# A nanobody against a SnoaL-like domain-containing protein

The target, a SnoaL-like domain-containing protein from Pseudomonadota: MKLAKKSDAEILSIADPIMDNLMDASTAIDYERHVRDFTGRLKSVLSKERLEWICQDYQSTKGFFTKREFVAIFRRPESVAVVWKQGFSKQPGDFVAEMVLVQQDGKYLVDHVMIF

The starting nanobody (numbered sequentially, not by an antibody scheme): DVQLVESGGGLVNPGGSLRLSCAASGRPFSLRSFGWFRQAPGKEREFVVAITDEGETLDAVSLEGRFTISRDNAKNTVYLQINSLRPEDTAVYYCASSAWFELRYLHLRSLFSYWGQGTLVTVSS

Here is the predicted structure of the unmutated complex.
């Protein structure tokens, strides 16, 4: 409820640093830093082994992240979804980067994140 | 890094059945998800079926359950069983591999990093 009442700028001031961190951690294949802001639910579906395999795949075929450009915010009573365009160094075209943020016990946590 | 080789394509009569094979090598087979896609002449490559590393399967609803994916980890091989073949099933069938693990996304072409050369299935009309 409080999160969904924030302006776009306020939501992005929370979401962008979280996305920056988890994407930087993905580049470094650093599991502990990557999942730093994940909900318990999301941690339970993304193991260290799965992250490493995903990172090796995209780095070998798409390369590394380039520009990320904000597209939209979708508000729900208990969460927000943030969507960006994402580029890669070895593959042309725009990909979707999406994140769902929730607020739990005064913290902002990632309940979903994906690039496709 | 991952090599995929399809086989088993050919000419079949309508109503017939065919099993395609995909031999995988290069990285541990048990850690990967696999999918079958197809491309008819002049059409875009479309999703058929997928299987996760843990054996869960997803199929394209429009294909009415006629396409079944399976995997044999001991043989590093993925299979596509095609039943009740129709002329509109004529296409090149591609095996593909992904590191992604969540079944619900495995219809997305962009998540598959490695692709075979394809095998042609022709259903006589």
């Amino acid at each position: 409820m409080k999160l969904a009442k924030k302006s776009d700028a306020e939501i992005l001031s929370i979401a962008d640093p979280i996305m920056d961190n988890l994407m930087d951690a993905s580049t470094a294949i650093d599991y502990e830093r990557h999942v730093r802001d994940f909900t318990g639910r999301l941690k339970s579906v993304l193991s260290k082994e799965r992250l490493e395999w995903i990172c090796q795949d995209y780095q070998s075929t798409k390369g590394f992240f380039t520009k990320r450009e904000f597209v939209a915010i979708f508000r729900r009573p208990e969460s927000v979804a943030v969507v960006w365009k994402q580029g890669f160094s070895k593959q042309p075209g725009d990909f979707v980067a999406e994140m769902v943020l929730v607020q739990q016990d005064g913290k902002y946590l990632v309940d979903h994140v994906m690039i496709f | 890094d991952v090599q995929l080789v399809e086989s088993g394509g050919g000419l079949v009569n309508p109503g017939g059945s065919l099993r395609l094979s995909c031999a995988a090598s290069g990285r541990p087979f048990s850690l990967r998800s696999f999918g079958w896609f197809r491309q008819a002449p002049g059409k875009e490559r479309e999703f058929v079926v997928a299987i996760t590393d843990e054996g869960e399967t997803l199929d394209a609803v429009s294909l009415e359950g006629r396409f079944t994916i399976s995997r044999d980890n001991a043989k590093n091989t993925v299979y596509l069983q095609i039943n009740s073949l129709r002329p509109e099933d004529t296409a090149v069938y591609y095996c593909a591999s992904s590191a992604w693990f969540e079944l619900r996304y495995l219809h997305l072409r962009s998540l598959f990093s490695y692709w075979g050369q394809g095998t042609l299935v022709t259903v006589s009309s």

All structures and binding effects described here were computed, and none was measured.

## CDR1 and CDR3 along the target's helices and strands

Round 1 changed the binder's Leu31 to Phe in CDR1, where the leucine had rested against the target's Glu49. The resulting complex was predicted to be looser than that of the starting design, which remained the template, the best design so far. The variant could not be placed reliably on the target. A rigid, nonpolar ring may have been a poor neighbor for the charged glutamate.

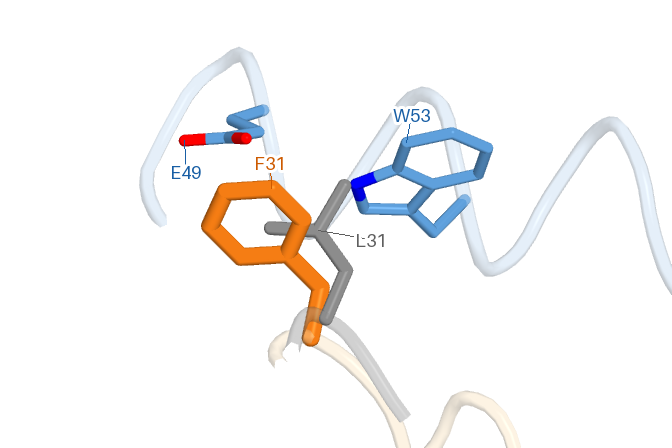
Leu31 to Phe near the target's Glu49 and Trp53, with the old side chain gray, the new one orange and target residues blue. These views use one predicted model apiece and draw its polar contacts as dashes; the text follows the consensus of the predictions, so the two can differ.

Round 2 combined four CDR3 mutations: Ser98 to Arg, Arg104 to His, Tyr105 to Trp and Ser110 to Thr. On the target, Trp53 and Asp57 had been grazed by Ser98, and His112 by Arg104. Tyr105 had lain against the target's His112 and Met114, and Ser110 had made a backbone hydrogen bond with its Lys62. The variant performed worse than the template in the prediction and was dropped. Its position was uncertain, and no single mutation could be blamed.

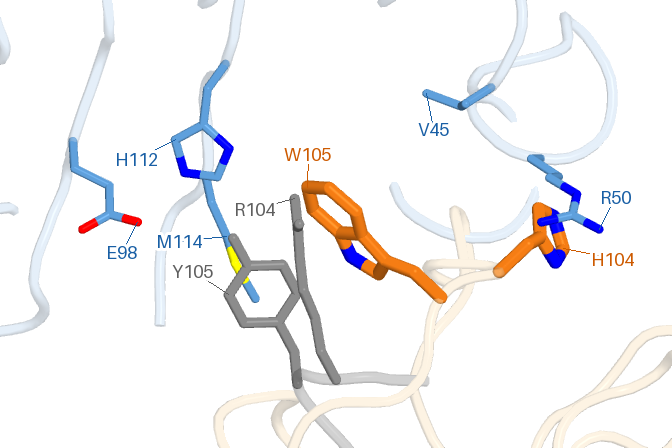
Tyr105 to Trp and Arg104 to His, overlaid on the template's pose near the target's Glu98, His112 and Met114.

Round 3 tested Ser98 to Arg alone, replacing the small residue that skimmed the target's Trp53 and Asp57. With this mutation in place, the binder was expected to hold the target more loosely, and the template stood. No dependable pose emerged. Arginine near an aspartate can look attractive, but there may have been too little room for so long a side chain.

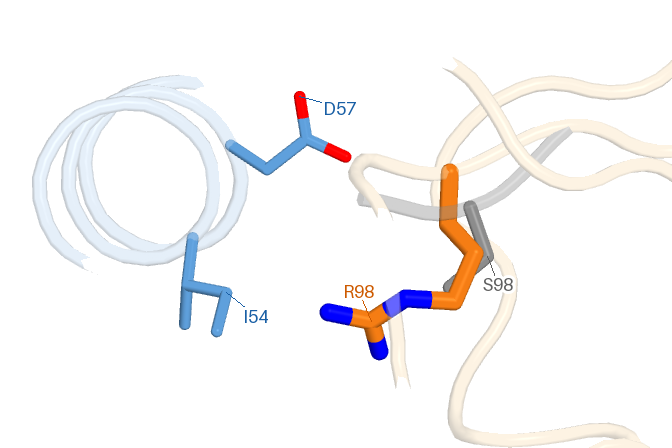
Ser98 to Arg, overlaid on the template's pose near the target's Ile54 and Asp57.

Round 4 changed Glu54 to Tyr, Tyr105 to His, Leu108 to Phe and Ser113 to Tyr. The binder's Glu54 had formed a salt bridge with the target's Arg50, and Ser113 had hydrogen-bonded to the target's Asp57 while touching Thr61. Tyr105 and Leu108 had covered the target's strand residues His112, Met114 and Phe116. The computed effect was unfavorable for binding, and the set was discarded. The binding geometry was unresolved, though losing the acid and crowding a small polar site were both plausible costs.

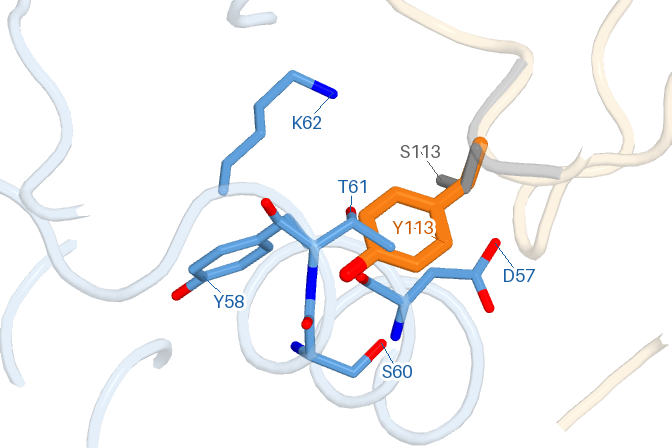
Ser113 to Tyr, overlaid on the template's pose near the target's Asp57, Ser60, Thr61 and Lys62.

Round 5 changed Arg32 to Lys, Glu54 to Ala, Arg104 to Asn and Ser113 to Asp. Arg32 had leaned on the target's Trp53 and paired with its Asp57, and the other three had met the target's Arg50, His112, and Asp57 with Thr61, respectively. Checked in silico, the combination looked like a downgrade and was not kept. It gave no trustworthy pose. Alanine could not form the salt bridge, and the binder's Asp113 may have repelled the target's Asp57, but neither was tested alone.

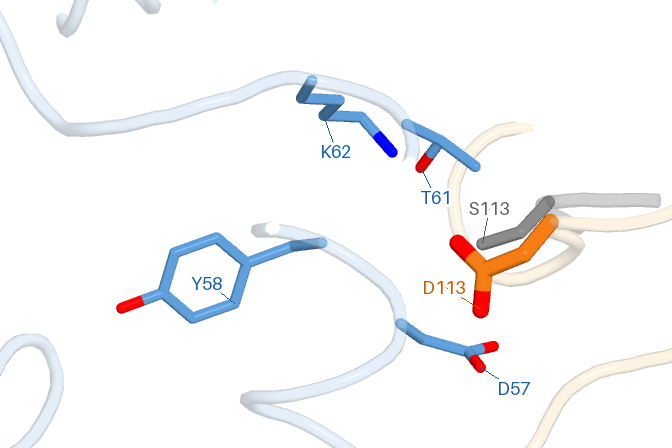
Ser113 to Asp, overlaid on the template's pose near the target's Asp57, Thr61 and Lys62.

Round 6 changed Pro28 to Ala, Leu31 to Arg, Tyr105 to Trp and Leu108 to Thr. Pro28 had touched the target's Trp53, Leu31 its Glu49, Tyr105 its His112 and Met114, and Leu108 its Phe116. The complex was predicted to be tighter, and this variant became the template.

Ala28 and Thr108 kept their predecessors' partners. Arg31 lay against the target's Trp53 and made a backbone hydrogen bond with it, while Trp105 added the target's Phe116 to the tyrosine's contacts. Arginine often sits well against aromatic rings, and tryptophan offers a broader surface than tyrosine. Either could have helped, but this round could not apportion the gain.

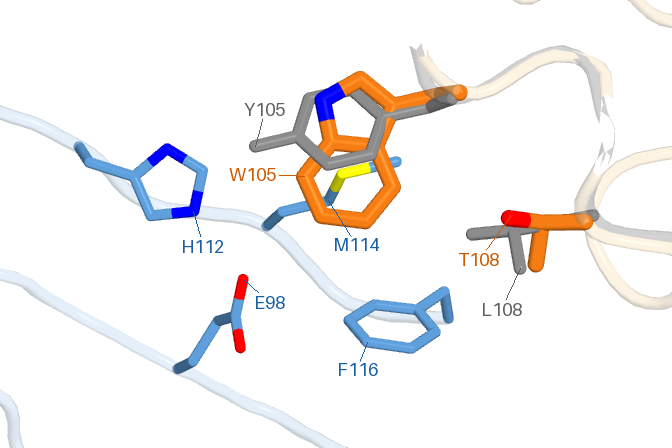
Tyr105 to Trp and Leu108 to Thr near the target's His112, Met114 and Phe116.

## The hydrophobic contacts of CDR3

Round 7 changed Phe101 to Ser. The binder's ring had nestled among the target's Val45, Leu46, Arg50 and Ile54. In the prediction, the variant performed far worse than the template and was set aside. No credible pose remained, probably because a small, polar serine could not cover this largely nonpolar patch.

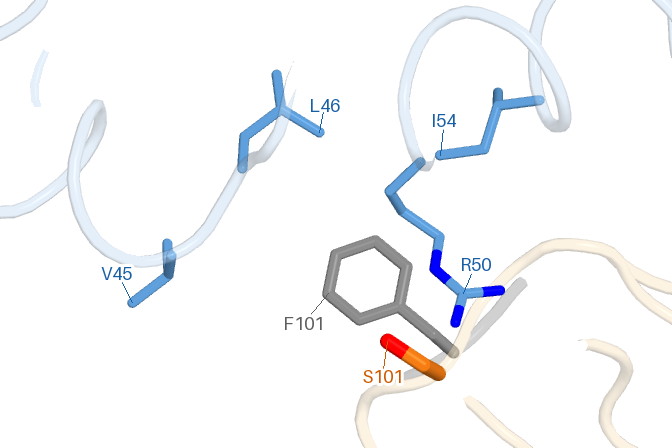
Phe101 to Ser near the target's Val45, Leu46, Arg50 and Ile54.

Round 8 changed Leu111 to Phe, where the leucine had sat against the target's Met114 and Phe116. Carrying this mutation, the binder was expected to bind much more loosely, so leucine stayed. The variant's placement was uncertain. Since both side chains are hydrophobic, shape was the likelier problem, with a flat ring perhaps failing to fit where branched leucine had.

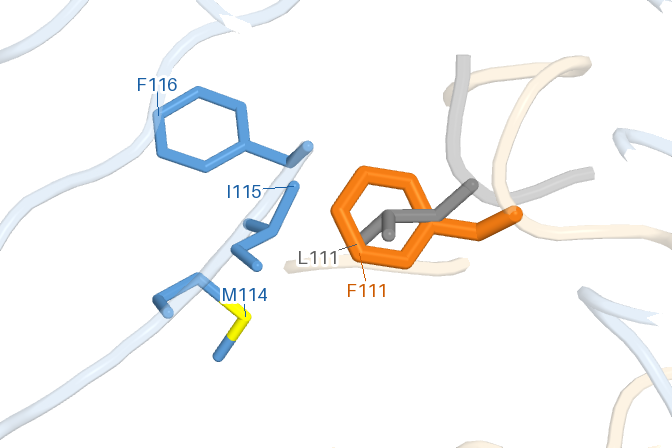
Leu111 to Phe near the target's Met114, Ile115 and Phe116.

## The Trp53 contact and the interface margins

Round 9 changed Thr52 to Asn, at a CDR2 position with no lasting target contact. The computed effect was favorable for binding, and Asn52 joined the template. The asparagine made no persistent contact either, so the contacts did not explain the gain. It may have influenced the loop carrying the binder's neighboring Asp53 and Glu54.

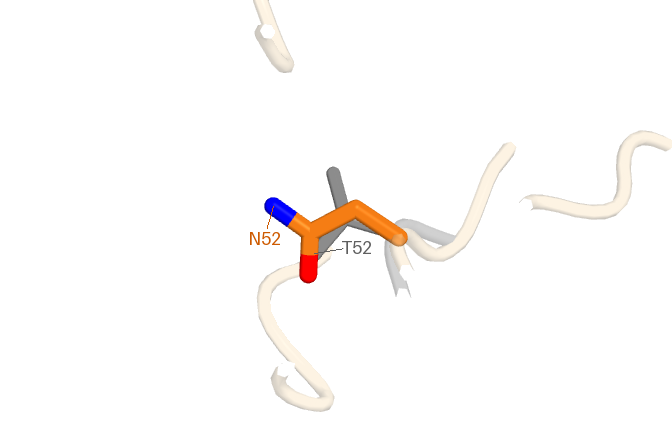
Thr52 to Asn, with no target residue close enough to be drawn.

Round 10 returned Arg31 to Leu, replacing the residue that lay against and hydrogen-bonded to the target's Trp53. In silico, this looked like a large downgrade, and arginine was retained. The variant had no reliable pose, although leucine had been workable in the starting design. This single reversal suggested that the template now depended on Arg31.

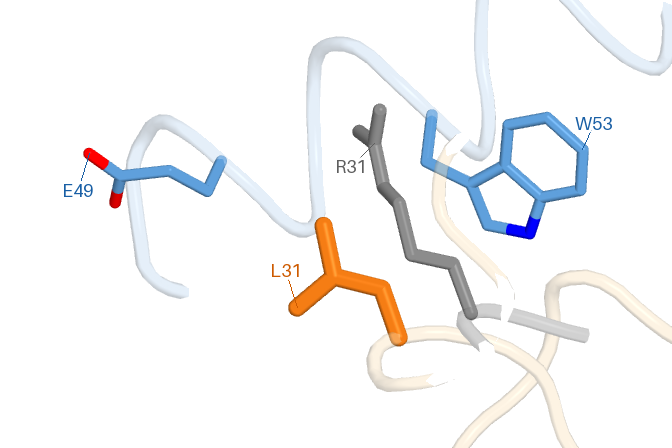
Arg31 to Leu near the target's Glu49 and Trp53.

Round 11 changed Arg31 to Val at the same contact with the target's Trp53. The complex was predicted to be far looser, leaving the template unchanged. Again the binder could not be positioned with confidence. Phenylalanine, leucine and valine differ in size but are all nonpolar, so the site seemed to favor arginine's reach and charged, hydrogen-bonding tip.

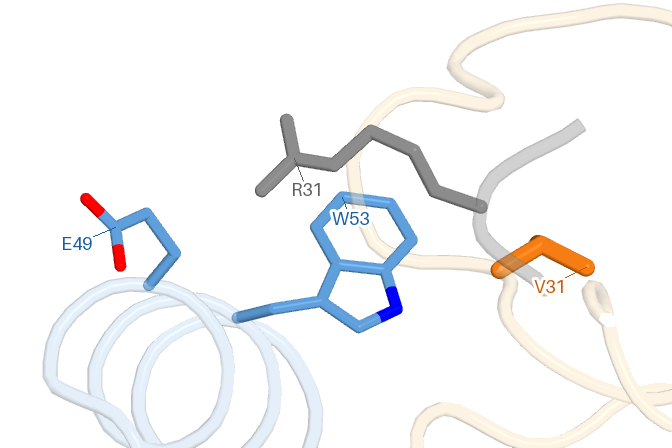
Arg31 to Val, overlaid on the template's pose near the target's Glu49 and Trp53.

Round 12 changed His107 to Arg, at a CDR3 position that had not consistently touched the target. The variant was predicted to perform far better and became the template. Arg107 also lacked a stable target contact, and the binder's Trp105 lost touch with the target's His112. The contacts therefore did not account for the gain, and an effect on loop shape or overall charge was only a possibility.

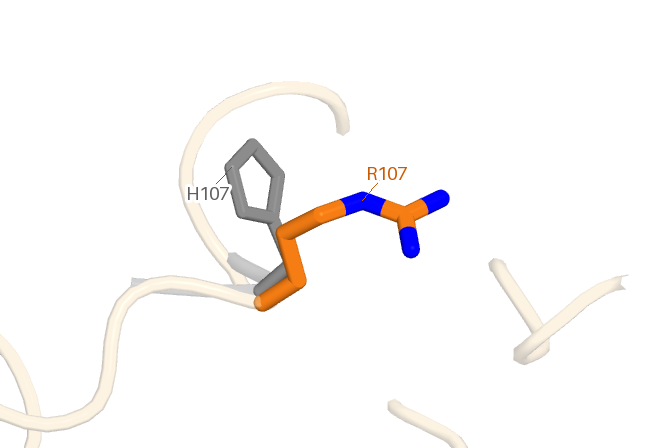
His107 to Arg, with no target residue close enough to be drawn.

Round 13 returned Ala28 to Pro, where the alanine had touched the target's Trp53. With proline restored, the binder was expected to bind more loosely, so alanine stayed. Pro28 made no lasting contact, although the binder's Tyr114 regained the hydrogen bond to the target's Ser60 seen in the starting design. Proline had reached the target's Trp53 originally, so its rigid backbone may have suited CDR1 less once Arg31 was present.

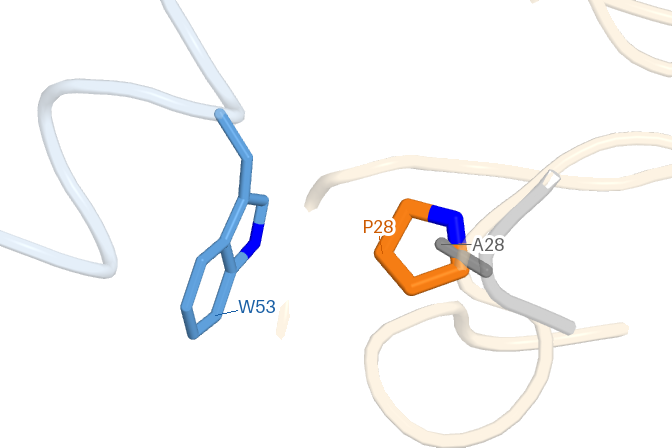
Ala28 to Pro near the target's Trp53.

## The helical face around Arg50 and Ile54

Round 14 changed Ala28 to Val, Arg32 to Ile, Glu54 to Asp and Trp100 to Leu. Ala28 and Arg32 had both touched the target's Trp53, with Arg32 also paired to its Asp57. The binder's Glu54 had paired with the target's Arg50, and Trp100 had spanned the target's Ile54 and Met114. The computed effect was strongly unfavorable, and none of these was kept. No clear pose emerged. A lost charge, a shortened acid and a smaller nonpolar surface could each have contributed.

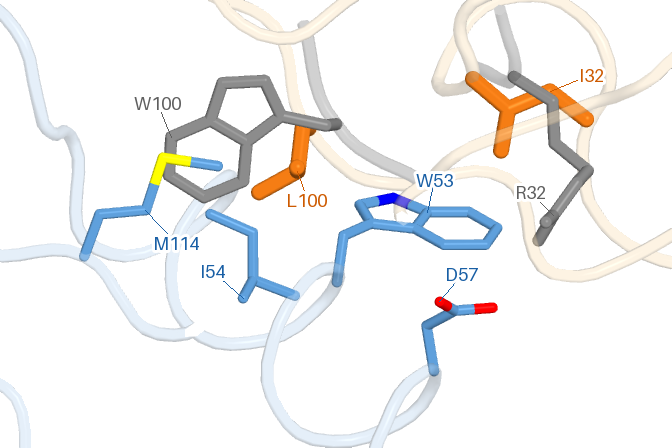
Trp100 to Leu and Arg32 to Ile near the target's Trp53, Ile54, Asp57 and Met114.

Round 15 changed the binder's Asp53 to Gln in CDR2, where the aspartate had formed a salt bridge with the target's Arg50. By computation this was a large downgrade, and aspartate stayed. The variant found no convincing placement. Glutamine can hydrogen-bond but is neutral and longer, which suggested that the aspartate's charge or fit mattered even with the binder's Glu54 still present.

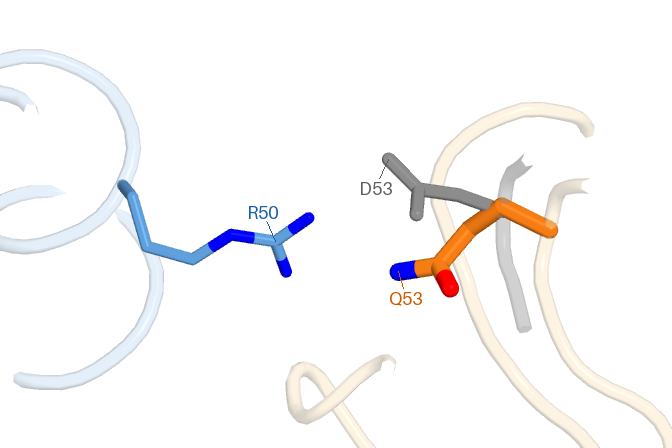
Asp53 to Gln near the target's Arg50.

Round 16 changed Arg31 to Ile, Asp53 to Ser, Phe101 to Tyr and Trp105 to Ile. The old residues had engaged, in order, the target's Trp53, its Arg50, its patch around Leu46 and Ile54, and its Met114 and Phe116. The complex was predicted to be far looser, and the template stood. The pose was again unreliable. The loss agreed with the single mutations at binder positions 31 and 53, so it said little about Tyr101 or Ile105.

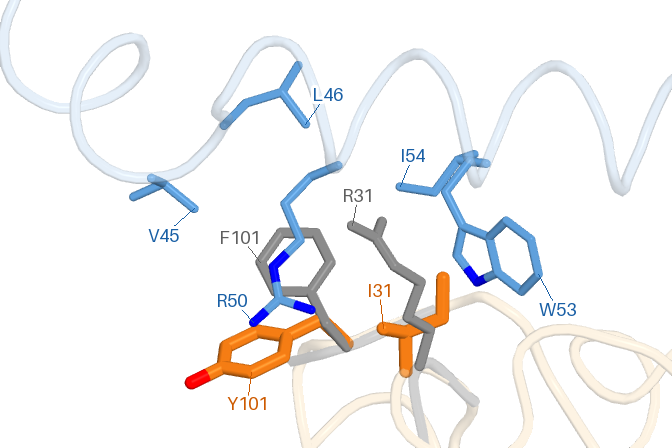
Phe101 to Tyr and Arg31 to Ile, overlaid on the template's pose near the target's Val45, Leu46, Arg50, Trp53 and Ile54.

Round 17 changed Arg32 to Tyr, Trp100 to Phe, Phe101 to Trp and Trp105 to Tyr. Arg32 had met the target's Trp53 and Asp57, Trp100 its Ile54 and Met114, Phe101 its Val45, Leu46, Arg50 and Ile54, and Trp105 its Met114 and Phe116. The variant was predicted to perform far worse and was not carried forward.

Tyr32 still touched the target's Trp53 but formed no salt bridge, and Phe100 kept its predecessor's partners. Trp101 lost the target's Val45, and Tyr105 lost its Phe116. The binder's Ala99 gained a backbone hydrogen bond to the target's Trp53, which apparently did not compensate. Which mutation cost most remained unknown.

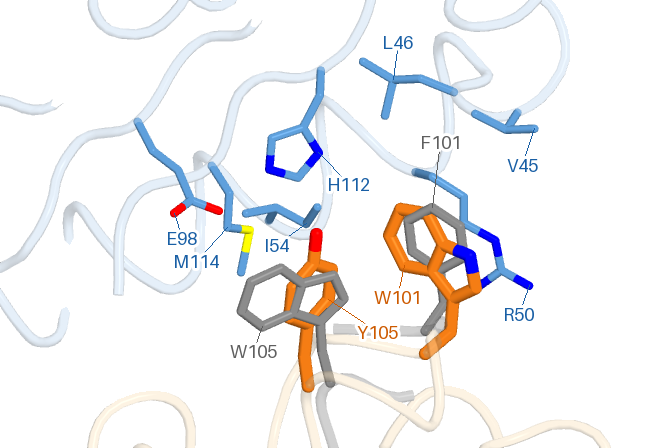
Phe101 to Trp and Trp105 to Tyr near the target's Val45, Leu46, Arg50, Ile54 and Met114.

## The whole interface

The best design was the template from round 12, carrying Pro28 to Ala, Leu31 to Arg, Thr52 to Asn, Tyr105 to Trp, His107 to Arg and Leu108 to Thr. Its interface was modelled with confidence, and it was predicted to bind far better than the starting nanobody.

Its sequence: DVQLVESGGGLVNPGGSLRLSCAASGRAFSRRSFGWFRQAPGKEREFVVAINDEGETLDAVSLEGRFTISRDNAKNTVYLQINSLRPEDTAVYYCASSAWFELRWLRTRSLFSYWGQGTLVTVSS

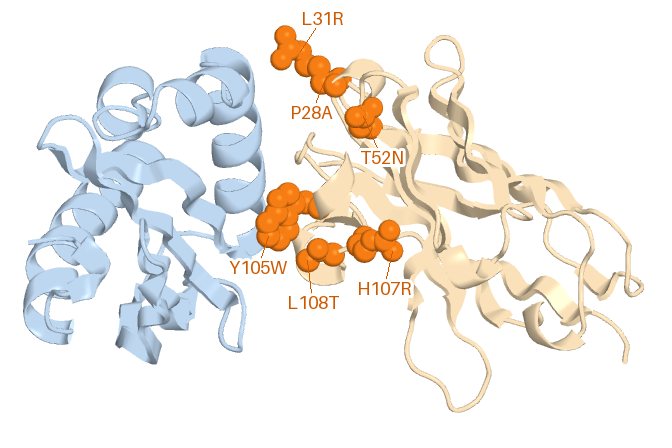
The final complex, with the target pale blue, the binder pale orange and side chains that differ from the start as orange spheres.

The predictions favored charged partners along the target's helical face. Arginine at binder position 31, with alanine at 28, suited the target's Trp53, while the binder's Asp53 suited the target's Arg50. The salt bridges from the binder's Glu54 to that arginine and from Arg32 to the target's Asp57 also seemed worth keeping, as did the small, polar Ser113, although these were only changed in combinations.

In CDR3, the predictions favored closely fitted hydrophobic side chains: Phe101 for the target's Val45, Leu46 and Ile54, and Leu111 for its Met114 and Phe116. The binder's Trp100, Trp105 and Thr108 completed this surface, though none was tested alone. Asn52 and Arg107 were favored without touching the target steadily, so positions outside the direct contacts also deserved attention.

On the binder, the predictions argued against nonpolar residues at 31, restoring proline at 28, neutralizing Asp53, arginine at 98, shrinking Phe101 to serine and enlarging Leu111 to phenylalanine.